# A nanobody against Arabidopsis CENTRORADIALIS-like protein

Let's begin with a histidine. It sat on a helix of our target, the CENTRORADIALIS-like protein of Arabidopsis thaliana, among glutamates and an arginine, and our starting nanobody met it with CDR1 and CDR2. Whenever I describe an effect on binding, or a structure, it was computed rather than measured.

Target sequence: MARISSDPLMVGRVIGDVVDNCLQAVKMTVTYNSDKQVYNGHELFPSVVTYKPKVEVHGGDMRSFFTLVMTDPDVPGPSDPYLREHLHWIVTDIPGTTDVSFGKEIIGYEMPRPNIGIHRFVYLLFKQTRRGSVVSVPSYRDQFNTREFAHENDLGLPVAAVFFNCQRETAARRR

Starting nanobody: QVQLVESGGGLVQPGRSLRLSCAASGYTLSNAYMAWYRQAPGKQRELVASITRKGKAKYADSVKGRFTISRDNGKNTVYLQMNSLKPEDTAVYYCNVNGNPYWGQGTQVTVSS

Folding the sequences together gives this model.
Amino acid sequence: MARISSDPLMVGRVIGDVVDNCLQAVKMTVTYNSDKQVYNGHELFPSVVTYKPKVEVHGGDMRSFFTLVMTDPDVPGPSDPYLREHLHWIVTDIPGTTDVSFGKEIIGYEMPRPNIGIHRFVYLLFKQTRRGSVVSVPSYRDQFNTREFAHENDLGLPVAAVFFNCQRETAARRR
Amino acid sequence: QVQLVESGGGLVQPGRSLRLSCAASGYTLSNAYMAWYRQAPGKQRELVASITRKGKAKYADSVKGRFTISRDNGKNTVYLQMNSLKPEDTAVYYCNVNGNPYWGQGTQVTVSS
């Protein structure tokens, strides 16, 4: 019998499908529309997540810098994700104790537009070795690989992660 | 769908070397983020080595300095050179396009006197 974990990142297969582990050393909060905080495994409508959220980093200090990645591992759909992953957002050089608006946006926020099935939208926070250390940037959003991006930029394992589920709005409302 | 075939395993004495190969049909491995994993009986599958599309390699602490991951673009093959093998390296070794949910049968490496 396989071991069963109560960690929502394990249950939701974010650990496994996107990253090998999460250190959970820093608290990150992601809030859409000023009042809709993202919780692991909860569903949000595409209309709720149209615009970039506030992403707060509760940890580190002003001398620590973080990279935020938002990615969809379930493209074109969760049952056969042969285009895994689709990159939705990268912000680098986010100072500790601040939020994403203080960072450098290198890949702009792209709203979720899932069409086939329920997709996971994963936020990952990495601690940088120093300000400006992320120099290997993706040239496209399709077939993005979070592990590879972290590897190339010496980001190690993520220090925080959270994900939400999202499906096509008309399908979500009929349920 | 990526189908990967591992080969090159075998039974060897401690201190010896093996070279594992990873090949695919209908897929270009030199354009992929590749990893080698291993799984001993009763244990979880663990990452051994990985190599990015740009050629940057990383290794588990237990194999650093002994194992080398490499790519041969001319042969569409990814290798794991395993030197100074130890009994604790005994496992089934798998290559994988990192993030791909499909696993092959792997290749058995047994290090025993």

Numbering runs sequentially along each chain, without an antibody scheme. Every mutation was in the nanobody and was made on the best design so far.

## CDR1 and CDR3 beside the helix

The first trial was Tyr33Leu+Gly99Arg. Tyr33, in CDR1, lay against the target's Asn145, Arg147, Glu148 and His151, hydrogen-bonding to the histidine; Gly99, in CDR3, only grazed target Arg84 and Arg147. The predicted effect was strongly negative. No reliable binding arrangement emerged, and the two mutations could not be judged separately.

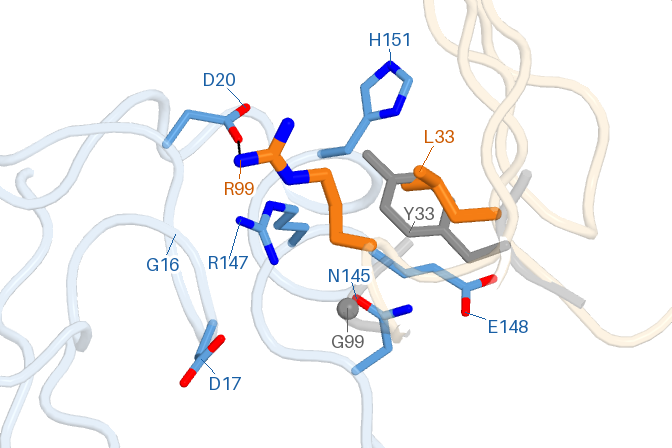
Tyr33Leu+Gly99Arg near target Asn145, Arg147, Glu148 and His151, with old side chains gray, new ones orange and target residues blue. Only one of the repeated predictions is pictured each time, with dashes for its possible hydrogen bonds; the description keeps to bonds found in a majority of the models.

Next, Tyr33Glu exchanged that same ring, resting on the target helix, for an acid. It was expected to hurt badly. The nanobody could not be placed with confidence, perhaps because it had lost a broad contact surface and brought negative charge near target Glu148.

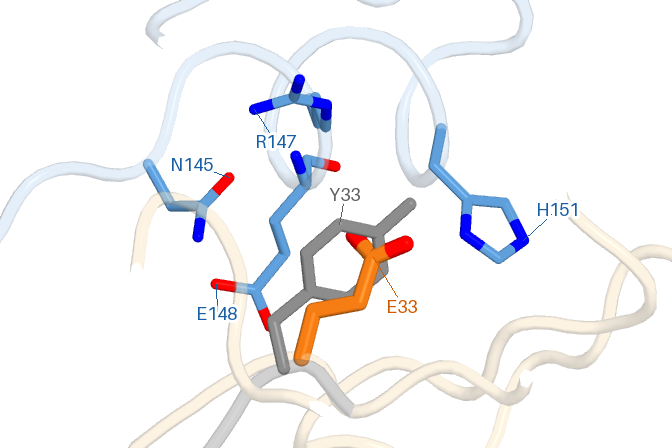
Tyr33Glu, laid onto the earlier pose, with target Asn145, Arg147, Glu148 and His151.

Tyr33Asn offered a small, neutral amide in place of the ring and its hydrogen bond to target His151. The modelled interaction got much weaker, again without a dependable pose. So charge alone was unlikely to explain this position's sensitivity.

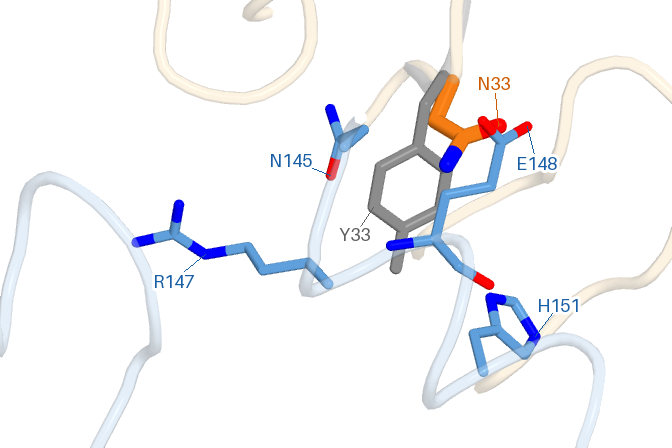
Tyr33Asn, laid onto the earlier pose, with target Asn145, Arg147, Glu148 and His151.

Gly99Ser added a small side chain where glycine had skimmed the target's two arginines. It was predicted to stabilize the complex, and we carried it forward. Ser99 hydrogen-bonded to target Asn145 and Arg147, suggesting that a hydroxyl suited this polar gap. Elsewhere, the nanobody's framework Tyr37 gained a hydrogen bond to target Asp20, while Tyr33 lost its bond to His151.

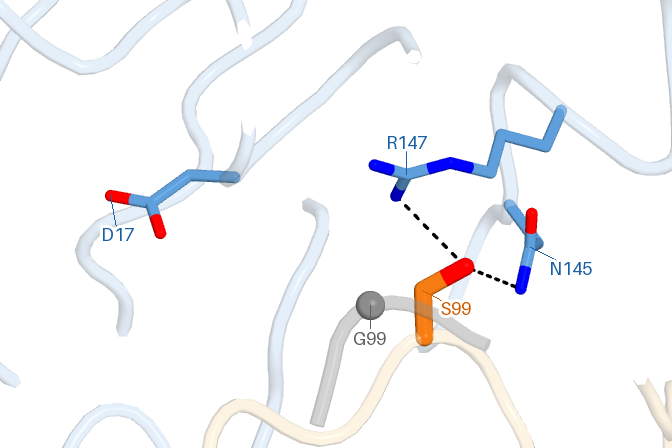
Gly99Ser with target Asp17, Asn145 and Arg147.

Tyr33His changed the ring, now leaning on target Arg147 and Glu148, to a smaller, more polar one. Against the serine-bearing design, the predicted effect was sharply negative. No trustworthy pose remained. Being aromatic was apparently not enough; tyrosine's size and reach may have mattered.

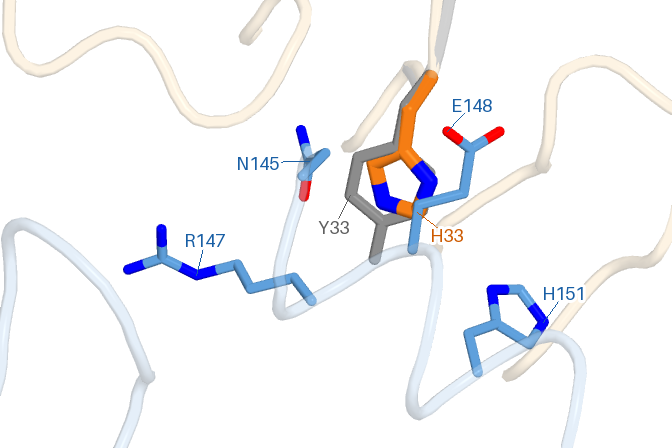
Tyr33His, laid onto the earlier pose, with target Asn145, Arg147, Glu148 and His151.

## The acidic face and its polar edge

Now consider Arg53Asn, in CDR2. The arginine pressed against target Glu148, formed a salt bridge and a backbone hydrogen bond with it, and also hydrogen-bonded to target Tyr140. The modelled interaction weakened. Asparagine kept only the backbone bond, presumably lacking the length and charge for the rest, although Ser99 settled against target Arg147.

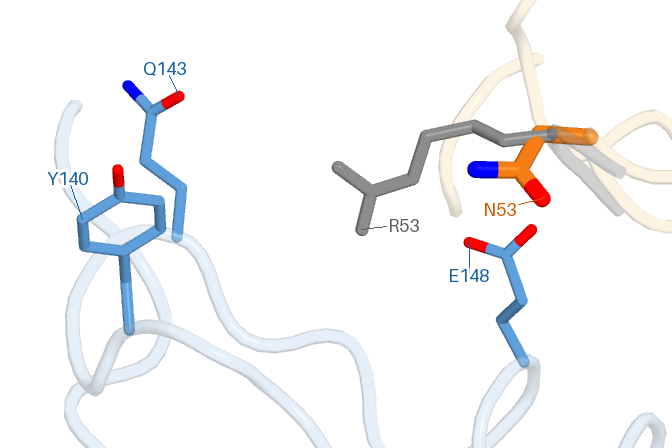
Arg53Asn with target Tyr140, Gln143 and Glu148.

Ser99Gln lengthened the side chain that bonded to target Asn145 and Arg147. This was expected to hurt. Glutamine touched and hydrogen-bonded to Asn145 and reached target Glu85, but gave up Arg147; the nanobody's Tyr102 also lost its bond to target Asp80. The extra length may have displaced CDR3.

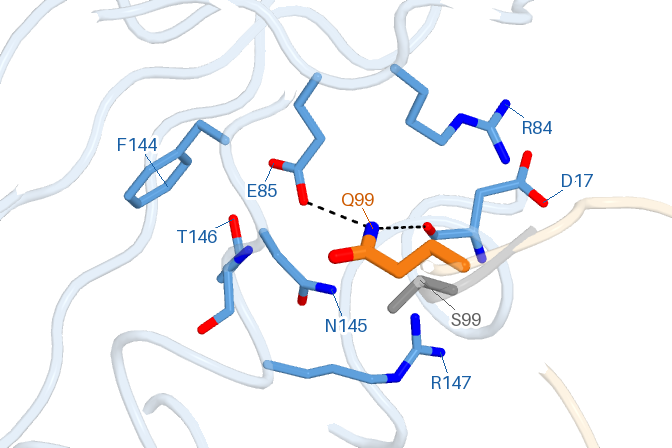
Ser99Gln with target Arg84, Glu85, Asn145 and Arg147.

Thr52Arg altered a CDR2 residue nestled against target Glu148, His151 and Glu152, with a hydrogen bond to Glu152. It was predicted to destabilize the complex severely, leaving no credible pose. Positive charge looks attractive between glutamates, but there was probably no room for arginine.

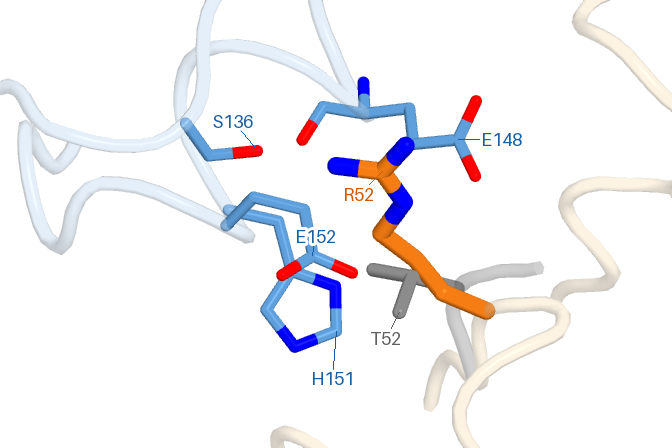
Thr52Arg, laid onto the earlier pose, with target Ser136, Glu148, His151 and Glu152.

Arg53Asp reversed the charge of the salt-bridge partner of target Glu148. The predicted effect was heavily negative, and the pose became uncertain. Notice the progression: neutral asparagine cost something, and an acid cost more, consistent with repulsion from the target's glutamates.

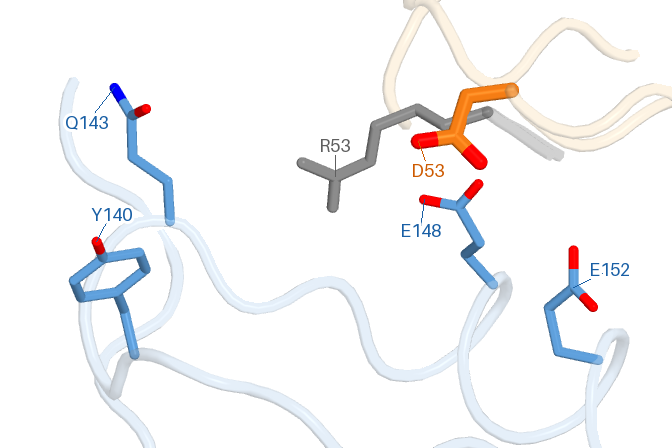
Arg53Asp with target Tyr140, Gln143, Glu148 and Glu152.

## Around the target's histidine

Lys58Leu replaced a CDR2 lysine that rested on target His151 without a salt bridge. The modelled interaction got stronger, and this became the best design so far. Leucine kept the histidine contact, while Tyr102 lost its bond to target Asp80. The contacts alone did not explain the gain, though a nonpolar side chain may cover a ring at less cost than a charged one.

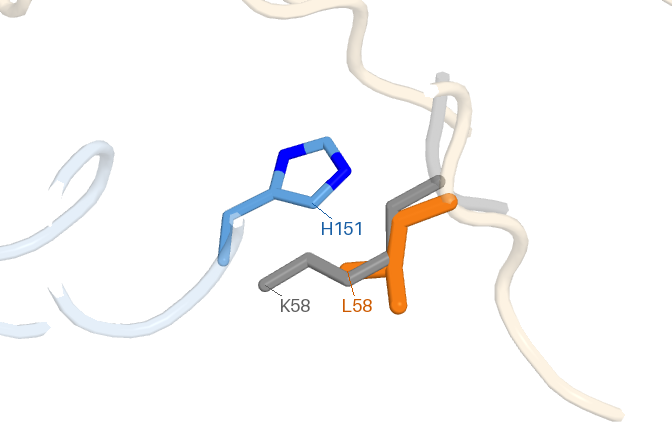
Lys58Leu with target His151.

Tyr33Leu+Leu58Ile changed two neighbors of target His151; the tyrosine also touched Arg147 and Glu148. The pair was expected to hurt considerably. Ile58 still met His151, but Leu33 touched only Glu148, and the nanobody's Lys56 lost hydrogen bonds to target His151 and Glu152. Earlier trials made the missing tyrosine a suspect, but isoleucine's share was unknown.

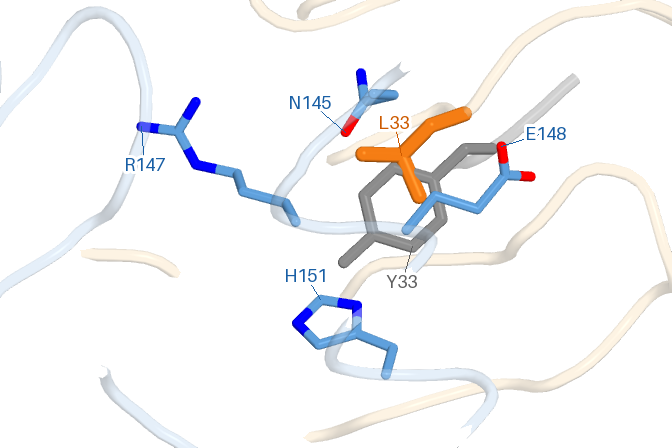
Tyr33Leu, from the paired mutation, with target Asn145, Arg147, Glu148 and His151.

## CDR3 and the neighboring target loop

Tyr102Trp enlarged a CDR3 residue that by now had no lasting contact with the target. The predicted effect was negative. Tryptophan found no steady partner either, so the contacts offered no explanation.

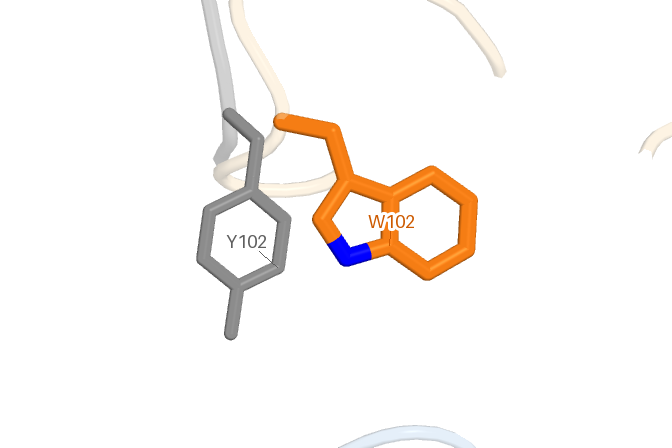
Tyr102Trp, with no target residue close enough to draw.

Asn100Tyr+Tyr102Trp changed two CDR3 residues, neither of which consistently touched the target. Together they were predicted to stabilize the complex, and both were kept. Tyr100 lay against target Tyr82 and Arg84 and hydrogen-bonded to the Tyr82 backbone, while Trp102 now met Tyr82 too. New hydrogen bonds also joined nanobody Tyr37 to target Arg147, Arg53 to the Gln143 backbone, and Lys56 to the His151 backbone. Since tryptophan alone had been unfavorable, Tyr100 may have drawn the loop into place, but it was never tried alone.

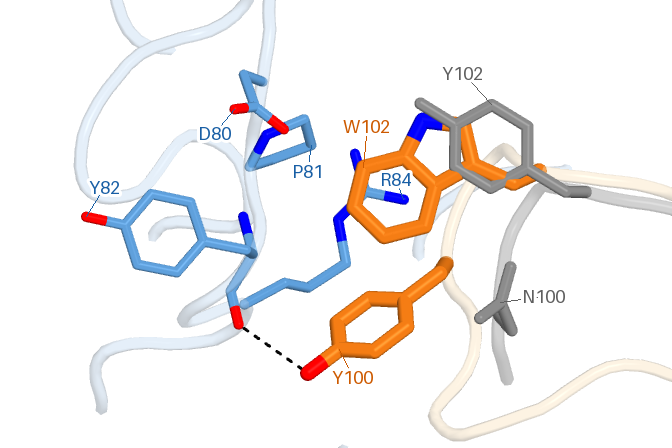
Asn100Tyr+Tyr102Trp with target Asp80, Pro81, Tyr82 and Arg84.

## Across the three CDRs

Asn31Lys put a positive charge at a CDR1 position with no regular target contact. The modelled interaction was essentially unchanged, and we kept the previous design. Lysine likewise found no partner, which probably explains the indifference, though Lys56 lost its bond to the backbone of target Glu152.

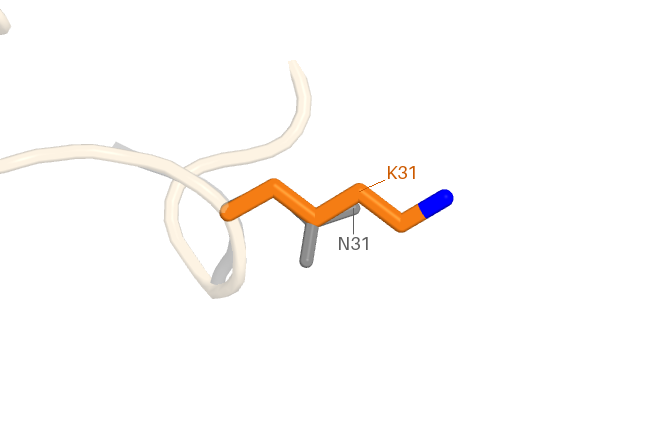
Asn31Lys, with no target residue close enough to draw.

Thr52Arg then returned on this newer background, where threonine still touched target Glu148, His151 and Glu152 and bonded to Glu152. Once more it was expected to hurt greatly. No convincing pose appeared, suggesting that the intervening mutations had not relieved the crowding.

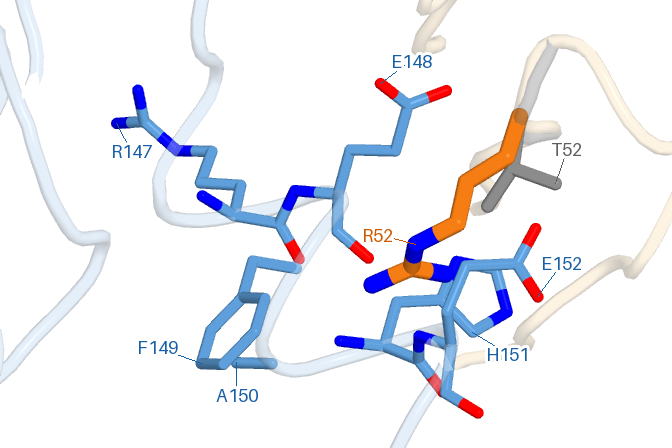
Thr52Arg, laid onto the earlier pose, with target Arg147, Glu148, His151 and Glu152.

Ser99Arg replaced the serine that bonded to target Asn145 and Arg147 and, through its backbone, to Arg84. The modelled interaction got far weaker, with no reliable pose. A long, positive side chain between two target arginines likely suffered both crowding and repulsion.

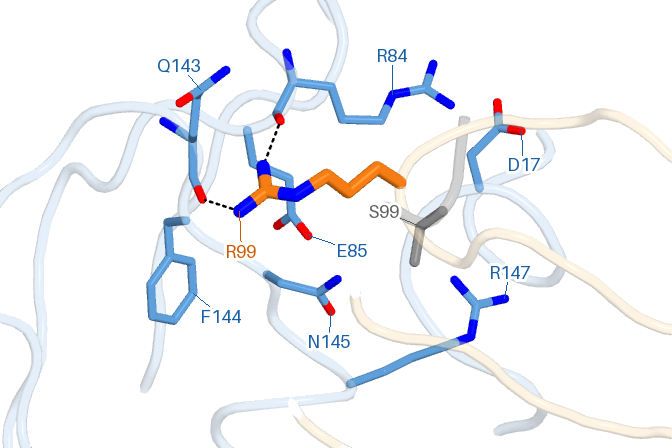
Ser99Arg with target Arg84, Glu85, Asn145 and Arg147.

## The interface as a whole

The best design overall carried Lys58Leu+Gly99Ser+Asn100Tyr+Tyr102Trp. Its interface was confidently modelled, and its predicted interaction was much stronger than the starting nanobody's.

Final nanobody: QVQLVESGGGLVQPGRSLRLSCAASGYTLSNAYMAWYRQAPGKQRELVASITRKGKALYADSVKGRFTISRDNGKNTVYLQMNSLKPEDTAVYYCNVNSYPWWGQGTQVTVSS

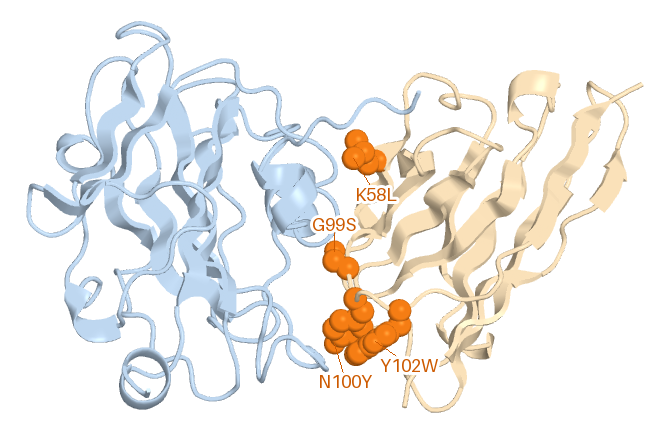
The final complex, with the target pale blue, the nanobody pale orange and the changed side chains as orange spheres.

So what did this target want? Along its helix, the predictions favored nanobody Tyr33 over Arg147 and Glu148, compact Thr52 beside Glu152, positive Arg53 paired with Glu148, and nonpolar Leu58 on His151. Lys56 supplied a salt bridge to target Asp154, though it was never varied. In CDR3, they favored a small hydroxyl at 99 for target Asn145 and Arg147, and the aromatic pair Tyr100 and Trp102 against target Tyr82.

The predictions argued against smaller substitutes for Tyr33, arginine at 52, removing or reversing the charge at 53, long side chains at 99, and Trp102 without Tyr100. Charge appeared useful only where it had both a partner and room to fit.